Engineer: How does an antibody grip a largely helical patch where greasy side chains sit among charged ones? It has to cover the former without leaving the latter stripped of water and short of partners. The target is a kinesin light chain-like protein from Paramuricea clavata, possibly a single domain.

Target sequence: MNDYKSALESHQHALQIRLKLFGEDHSDTAANYDNIGDTQHEMKDYKSALESKQKALQIRLKLFEEGHSDTATVEVMTAFQLHNT

Starting antibody Fv: VH: EVQLQESGPSLVKPSQTLSLTCSVTGDSVTRQSWSWIRKFPGNKLEYMGYIILDGDTAYHPSLKSRISITRDTSKNQYYLQLNSVTTEDTATYYCARADGEYWGQGTSVTVSS VL: DIVLTQSPATLSVTPGDSVSLSCRASQSVFDGLHWYQQKSHESPRLLIKYISTLLSGIPSRFSGSGSGTDFTLSINSVETEDFGMYFCQQQAEIIPTFGGGTKLEIK

This is the structural model for those sequences.
Amino acid sequence: MNDYKSALESHQHALQIRLKLFGEDHSDTAANYDNIGDTQHEMKDYKSALESKQKALQIRLKLFEEGHSDTATVEVMTAFQLHNT
Amino acid sequence: EVQLQESGPSLVKPSQTLSLTCSVTGDSVTRQSWSWIRKFPGNKLEYMGYIILDGDTAYHPSLKSRISITRDTSKNQYYLQLNSVTTEDTATYYCARADGEYWGQGTSVTVSS
Amino acid sequence: DIVLTQSPATLSVTPGDSVSLSCRASQSVFDGLHWYQQKSHESPRLLIKYISTLLSGIPSRFSGSGSGTDFTLSINSVETEDFGMYFCQQQAEIIPTFGGGTKLEIK
Repeated sequence: MNDYKSALESHQHALQIRLKLFGEDHSDTAANYDNIGDTQHEMKDYKSALESKQKALQIRLKLFEEGHSDTATVEVMTAFQLHNT
Repeated sequence: EVQLQESGPSLVKPSQTLSLTCSVTGDSVTRQSWSWIRKFPGNKLEYMGYIILDGDTAYHPSLKSRISITRDTSKNQYYLQLNSVTTEDTATYYCARADGEYWGQGTSVTVSS
Repeated sequence: DIVLTQSPATLSVTPGDSVSLSCRASQSVFDGLHWYQQKSHESPRLLIKYISTLLSGIPSRFSGSGSGTDFTLSINSVETEDFGMYFCQQQAEIIPTFGGGTKLEIK
């Protein structure tokens, strides 16, 4: 539990940097929301985990529609899998 | 396709200001964050700083007193000014998109009397 | 500043060998560790971001691993186009720092 809390704080700190540098509409920001969701899932905070994974998915779908290249397919599949839990 | 190109002097005298331009095509200087990085003789890389999406800047602490990064949206360019240069500022200077995916080809700058 | 120490400084191998390049951080960089390749007369090229995520177009023989302070770039079956410099970069703070690099050269 304490290891996951520390990891969550680290991911949240990283998110603030990536939001500042890259904005919301960036694959790195989406990956950060995925990591937050994974950590929240390990903490059994499933509501927060779902919200974080949905945010990542929203960003990736927007980037896919705009035709930008990135790792969107793998990240979308990961978010979809978490969404079903 | 996103492309970046550095331009500016290759030789600068000590105590002068180094001024470089990065010309960006295929992307907007206001829709991304943009950085300057330099590579010293001996293959040491230093991240100098950014101009950020919202127009704020962030600089390496050792350069903060003498660095300025600015942009011009009408020309789609951003700029490095480094004041009071010494021979220790001799390096290859790169412009890059802040996510590291696109870099200019680099421009060699020598600081010498 | 967070100091990144890369080892070895030079790694001499024959094409077909598998290799590992080390990057050690002076304090935890969490997941903010990236790998760049720089060949002679070229700009740095981002290979791997956030420890293990390959960028599009990077061959699958490249992989990244590690956590916290200790990180590894692995190349399975080195090809001739892989020779050059490899740098790690931390982005755990707003201003990144780079390691000193590992030169991968033909034996």

Analyst: Every structure and binding verdict here comes from prediction, with nothing measured. Numbering is sequential along each chain, not by an antibody scheme. Binder residues are marked heavy or light, and the rest are the target's.

Engineer: Is the variant with tryptophan in place of heavy Tyr50, tyrosine in place of light Asp31 and asparagine in place of light Tyr50 predicted to be the better binder?

Analyst: No, predicted worse, so the start remains the parent, the design being edited. Heavy Trp50 still rests on target Leu21. Light Tyr31 trades a salt bridge to Arg18 and a hydrogen bond to Asn35 for packing, while light Asn50 bonds to Asp28 without the old ring's packing. Either loss could matter.

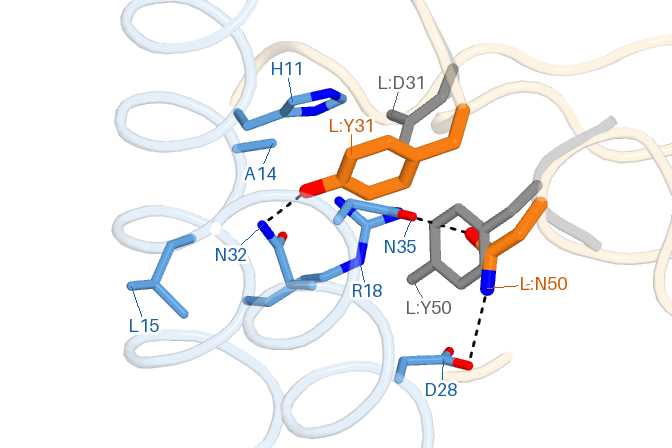
Light Tyr31 and light Asn50 near target Arg18, Asp28 and Asn35, with old side chains gray, new ones orange and target residues blue. Each close-up shows one of several predicted models, with close polar atoms joined by dashes; some don't hold up in repeat predictions, and the text doesn't count them.

Engineer: Do methionine in place of heavy Asp99, asparagine in place of light Phe30 and tyrosine in place of light Glu93 favour binding or disfavour it?

Analyst: They strongly disfavour it in the prediction, which finds no reliable docking. In the parent, heavy Asp99 hydrogen-bonds to target His26, light Phe30 covers Ser10 and His11, and light Glu93 grazes Ile17. Methionine may leave His26 without a partner.

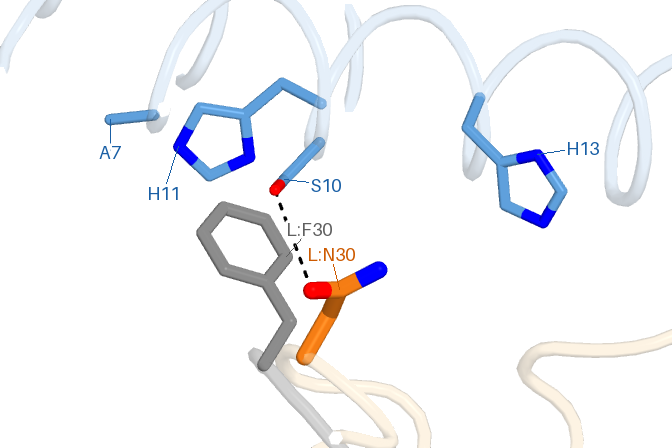
Asparagine in place of light Phe30, near target Ser10 and His11.

Engineer: With valine in place of heavy Asp99, isoleucine in place of light Gln91 and phenylalanine in place of light Glu93, is binding better, worse or the same?

Analyst: Predicted worse. Heavy Val99 and light Ile91 both meet target Phe22, and light Phe93 only brushes Ile17. The binder shifts: heavy Glu101 takes over the His26 bond and heavy Arg31 pairs with Glu66, but heavy Ile52 leaves Leu21 and heavy Leu53 leaves Phe22. The new contacts apparently fail to repay the old.

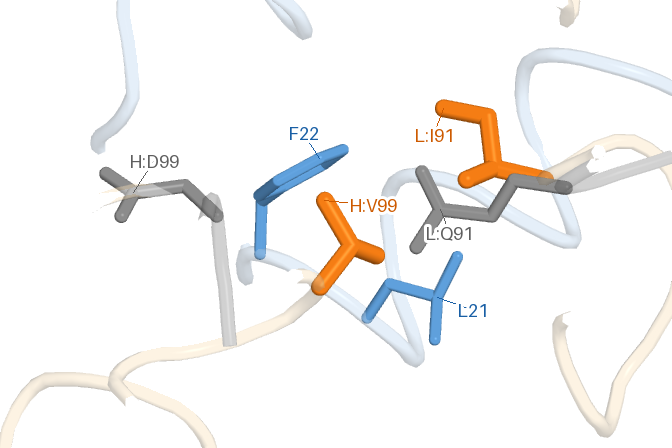
Heavy Val99 and light Ile91 near target Leu21 and Phe22, with the old binder laid onto the new pose.

Engineer: What do lysine in place of heavy Ser33, isoleucine in place of heavy Ala98 and leucine in place of light Lys49 do to affinity?

Analyst: They sharply reduce predicted affinity, and no dependable complex emerges. Heavy Ser33 had bonded to the target's Leu21 backbone and heavy Ala98 had skimmed Phe22, so larger residues may crowd there. Leucine also cannot keep the salt bridge from light Lys49, a framework residue, to Asp28.

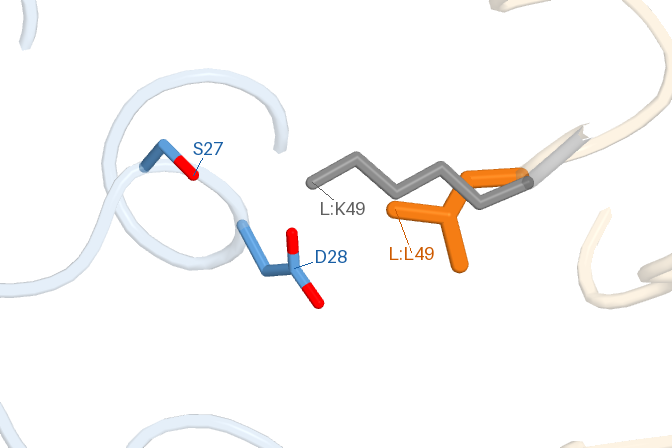
Leucine in place of light Lys49, overlaid on the parent's pose near target Ser27 and Asp28.

Engineer: Rate leucine in place of heavy Ser33, asparagine in place of heavy Asp56 and phenylalanine in place of light Ile94 as positive, negative or null.

Analyst: Strongly negative for predicted affinity, with the placement unresolved. Leucine lacks serine's hydroxyl, and phenylalanine may be too bulky where light Ile94 met target Leu21. Heavy Asp56 hardly reached Lys20, though no edit can be singled out.

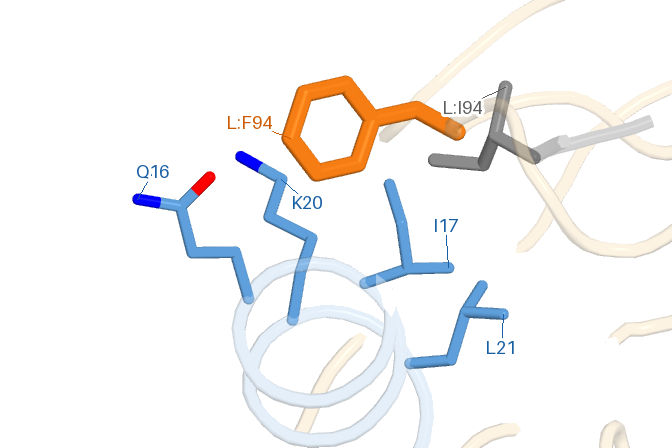
Phenylalanine in place of light Ile94, near target Ile17, Lys20 and Leu21.

Engineer: Sort asparagine in place of light Tyr50, alone, into stronger binder, weaker binder or no change.

Analyst: Weaker binder, as modelled. This CDR-L2 tyrosine lies against target Arg18 and Asp28 and hydrogen-bonds to the aspartate. Asparagine offers only a hydrogen bond to Arg18, suggesting that a small polar group cannot replace the ring's broad surface.

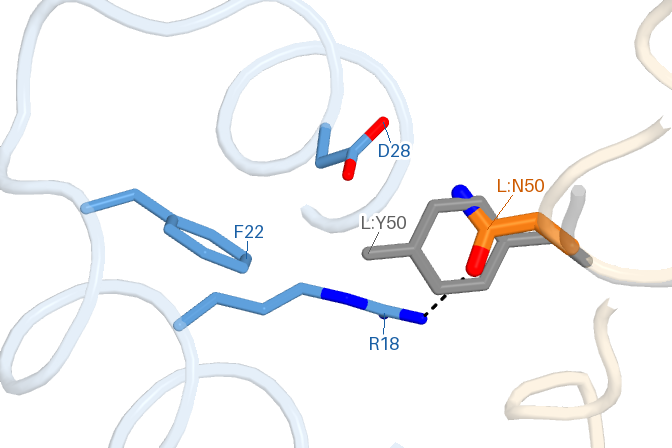
Asparagine in place of light Tyr50, near target Arg18 and Asp28.

Engineer: Is the variant with isoleucine in place of light Thr53 predicted to bind better?

Analyst: No, predicted comparable, and the edit is not kept. Neither side chain touches the target consistently, which probably explains the indifference.

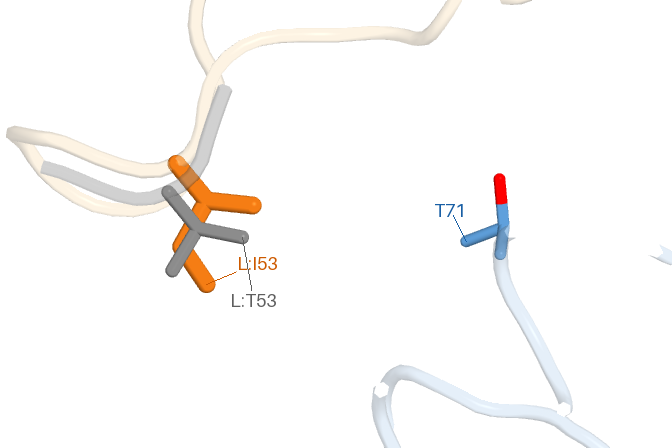
Isoleucine in place of light Thr53, with target Thr71.

Engineer: Do glutamine in place of heavy Asp99, glutamine in place of light Tyr50 and leucine in place of light Gln91 favour binding?

Analyst: They heavily disfavour predicted binding, leaving no trustworthy arrangement. The parent's contacts with target His26, Arg18 and Asp28 are all put at risk together, which may be too much. Light Gln91 had only glancing contacts.

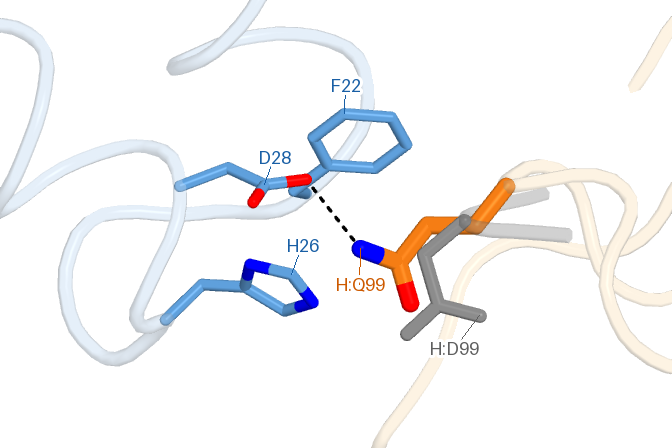
Glutamine in place of heavy Asp99, near target Phe22 and His26.

Engineer: Is histidine in place of heavy Ser33, with asparagine in place of light Tyr50 and tyrosine in place of light Glu93, better, worse or the same?

Analyst: Predicted far worse, with no settled binding mode. Light Asn50 alone hurt less, so the other edits probably add harm. A histidine ring may not fit where serine reached the target's Leu21 backbone.

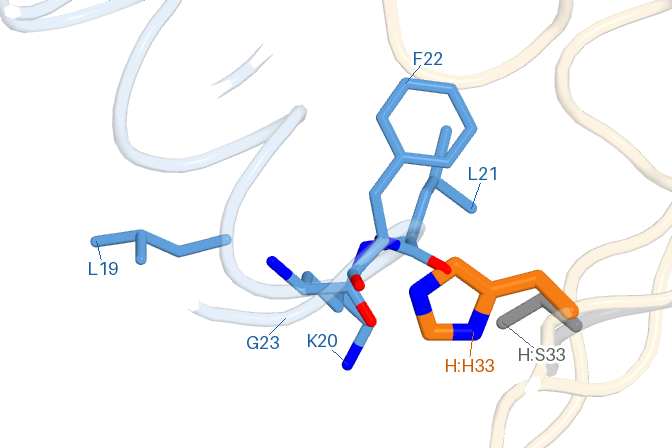
Histidine in place of heavy Ser33, overlaid on the parent's pose near target Leu21 and Gly23.

Engineer: What do glutamate in place of heavy Ser33, leucine in place of light Phe30 and aspartate in place of light Gly32 do to affinity?

Analyst: They greatly reduce computed affinity, and the docking is uncertain. Glutamate would bring a long, charged group to the target's Leu21 backbone, a plausible mismatch. The light edits remove the ring over Ser10 and His11 and add a side chain beside Arg18.

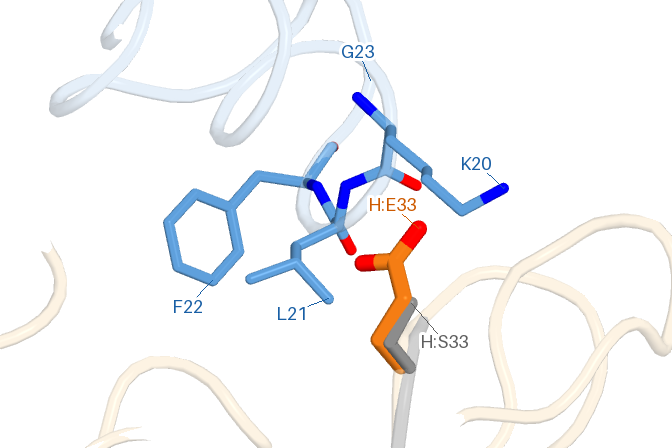
Glutamate in place of heavy Ser33, overlaid on the parent's pose near target Leu21 and Phe22.

Engineer: Rate aspartate in place of light Gly32, arginine in place of light Tyr50 and valine in place of light Thr53 for affinity.

Analyst: Strongly negative, by prediction. Light Asp32 forms a salt bridge with target Arg18, light Arg50 forms one with Asp28, and light Val53 stays out of contact. But the tyrosine's packing goes, and light Ile94 slips from Leu21 to Ile17. Charge pairs may not repay the cost of shedding water here.

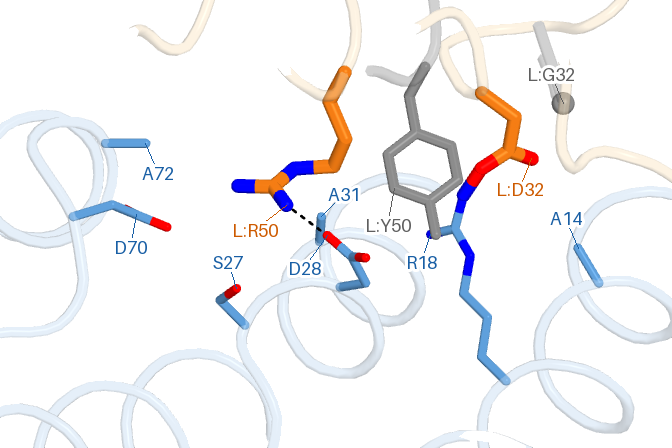
Light Arg50 and light Asp32 near target Arg18, Asp28 and Ala31.

Engineer: Where does lysine in place of light Tyr50 belong: stronger, weaker or no change?

Analyst: A much weaker binder, as computed. Lysine lies along target Arg18 and pairs with Asp28, yet heavy Ile52 loses Leu21 and light Phe30 loses His11. A salt bridge seems a poor substitute for tyrosine, perhaps because the positive charge also sits near Arg18.

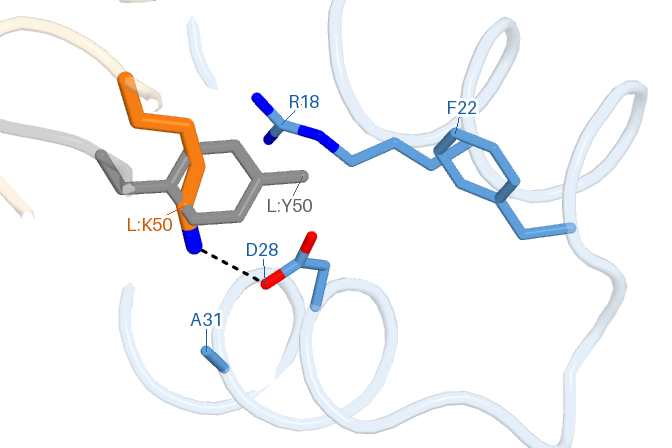
Lysine in place of light Tyr50, near target Arg18 and Asp28.

Engineer: Is the variant with valine in place of heavy Leu53, phenylalanine in place of light Tyr50 and valine in place of light Ile94 predicted better?

Analyst: No, predicted far worse. Phenylalanine keeps the ring's packing but has no hydroxyl for target Asp28. The shorter heavy Val53 loses Phe22, and light Val94 loses Leu21. Any of these could contribute.

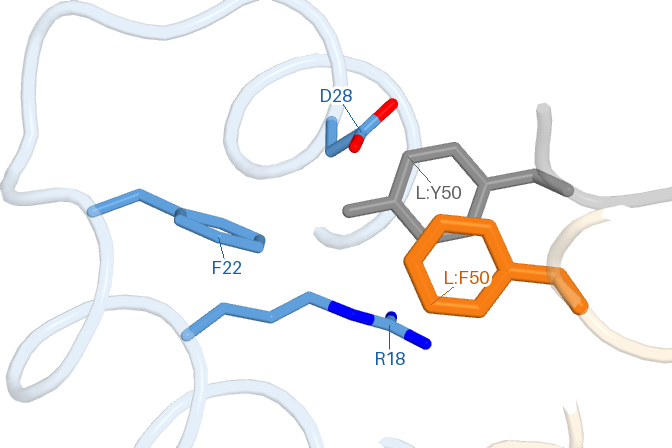
Phenylalanine in place of light Tyr50, near target Arg18 and Asp28.

Engineer: Does leucine in place of heavy Ile52 favour binding or disfavour it?

Analyst: It favours predicted binding, and this variant becomes the parent. Both isomers sit in CDR-H2 against target Lys20 and Leu21. Elsewhere, heavy Asp99 loses its His26 bond and light Lys49 its packing against Asp28, so the contacts do not explain the gain. Leucine's branching may simply fit more comfortably.

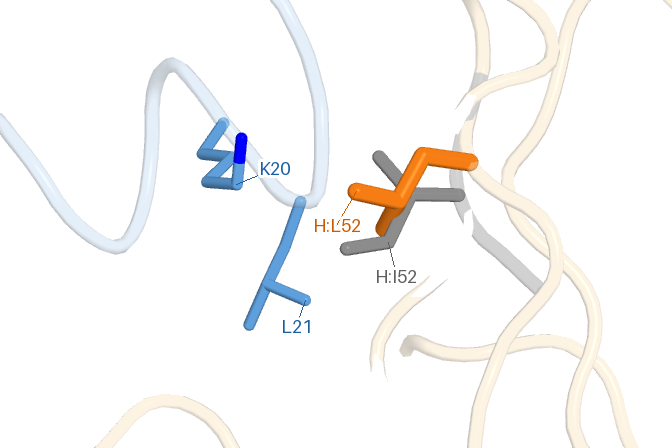
Leucine in place of heavy Ile52, near target Lys20 and Leu21.

Engineer: Is leucine in place of light Ile94 better, worse or the same as this parent?

Analyst: Predicted about the same, so the parent stands. Either isomer covers target Lys20 and Leu21, and added packing between heavy Ser33 and Leu21 brings no evident benefit.

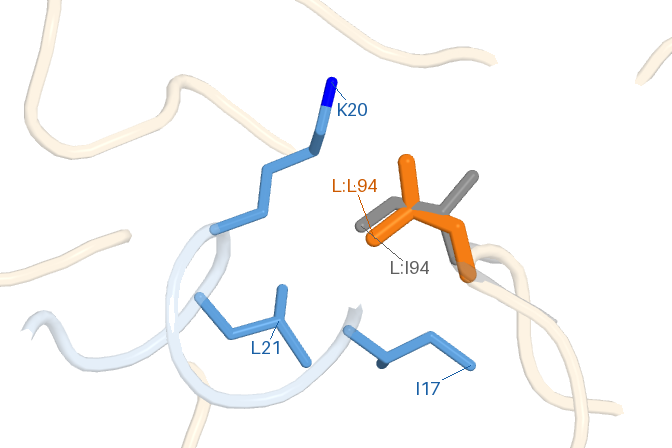
Leucine in place of light Ile94, near target Ile17, Lys20 and Leu21.

Engineer: What do phenylalanine in place of heavy Tyr50, tyrosine in place of heavy Ala98 and tyrosine in place of light Asp31 do to affinity?

Analyst: They cut expected affinity steeply, with no convincing complex. Heavy Phe50 retains a ring that could meet target Leu21, but heavy Tyr98 may crowd Phe22, and light Tyr31 cannot form the Arg18 salt bridge.

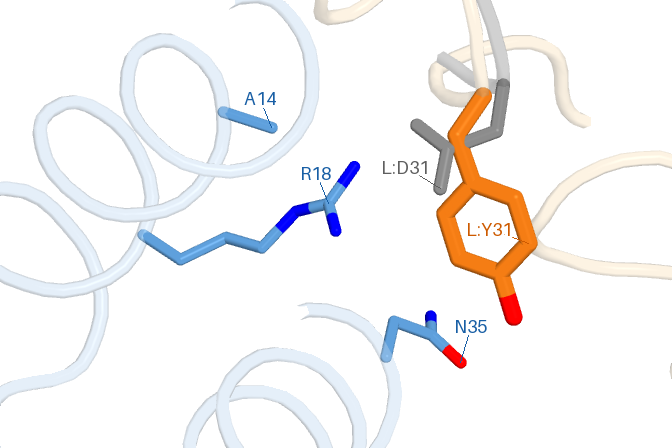
Tyrosine in place of light Asp31, overlaid on the parent's pose near target Arg18 and Asn35.

Engineer: Rate histidine in place of heavy Gln32, glycine in place of light Phe30 and leucine in place of light Ile94 for affinity.

Analyst: Positive, by prediction, and all three enter the parent. Heavy position 32 has no lasting contact before or after, light Gly30 merely grazes target Ser10, and light Leu94 holds Leu21. Heavy Ser33 gains packing against Leu21, while heavy Leu52 loses Lys20 and Leu21. Light Leu94 alone was neutral, so the other edits or the combination probably matter, though the contacts do not show how.

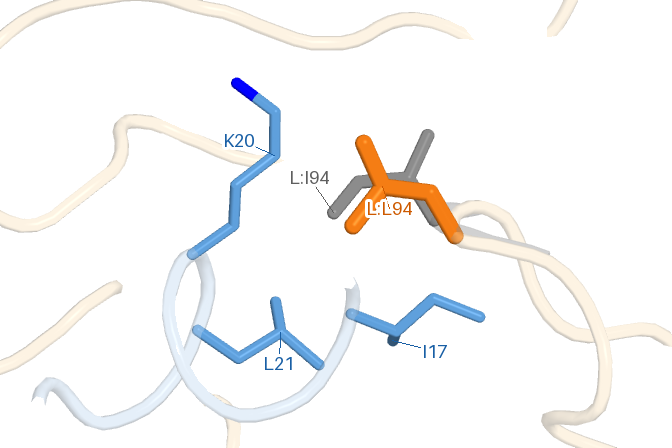
Leucine in place of light Ile94, with target Ile17, Lys20 and Leu21.

Engineer: Sort isoleucine in place of heavy Tyr50, glutamate in place of heavy Asp99 and alanine in place of light Pro96: stronger, weaker or no change?

Analyst: Stronger binder, as modelled, and all three are kept. Heavy Glu99 lies against target Phe22 and His26 and restores the His26 hydrogen bond, plausibly through its longer reach. Heavy Ile50 scarcely meets Leu21 and heavy Ser33 stops packing there, but heavy Leu52 and light Gln91 now do. Light position 96 still makes no steady contact. The credit cannot be divided.

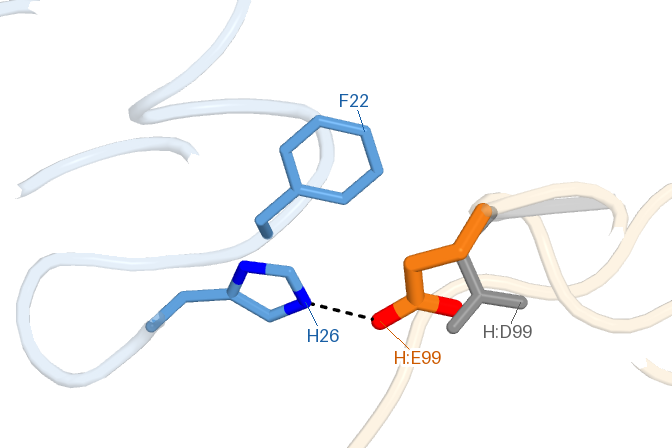
Glutamate in place of heavy Asp99, near target Phe22 and His26.

Engineer: Which design is best overall?

Analyst: That variant, predicted to bind far better than the start through a confidently modelled interface. It carries heavy His32, Ile50, Leu52 and Glu99, with light Gly30, Leu94 and Ala96.

Final sequence: VH: EVQLQESGPSLVKPSQTLSLTCSVTGDSVTRHSWSWIRKFPGNKLEYMGIILLDGDTAYHPSLKSRISITRDTSKNQYYLQLNSVTTEDTATYYCARAEGEYWGQGTSVTVSS VL: DIVLTQSPATLSVTPGDSVSLSCRASQSVGDGLHWYQQKSHESPRLLIKYISTLLSGIPSRFSGSGSGTDFTLSINSVETEDFGMYFCQQQAELIATFGGGTKLEIK

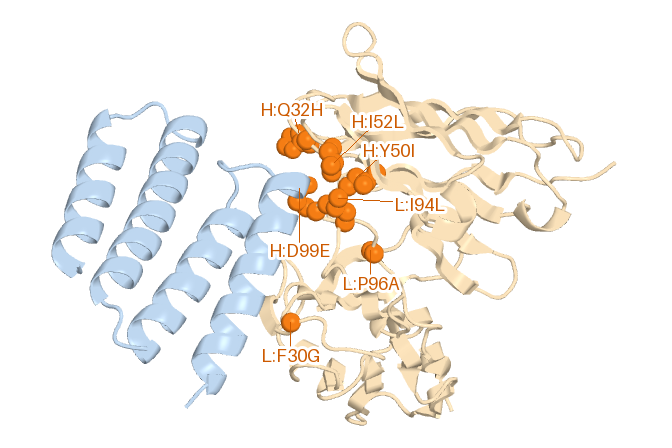
The whole final complex, with the target pale blue, the binder pale orange and side chains that differ from the start as orange spheres.

Engineer: So what does this target want from a binder?

Analyst: The predictions favour aliphatic cover for target Ile17, Lys20, Leu21 and Phe22, supplied by heavy Leu52, heavy Leu53 and light Leu94, with light Gln91 alongside. Around it they favour well-placed polar partners: small heavy Ser33 for the Leu21 backbone, acidic heavy Glu99 for His26, light Asp31 for Arg18 and light Lys49 for Asp28. Light Glu93 and the light Ala92 backbone bond to His13. Light Tyr50 supplies both a ring and a hydroxyl at Arg18 and Asp28, and every variant replacing it fared worse.

They argue against trading that tyrosine for a small polar or positive residue. On weaker evidence, from combined edits, they also discourage enlarging heavy Ser33 or heavy Ala98, removing the charges at light 31 and light 49, and shortening the side chains at heavy 53 and light 94.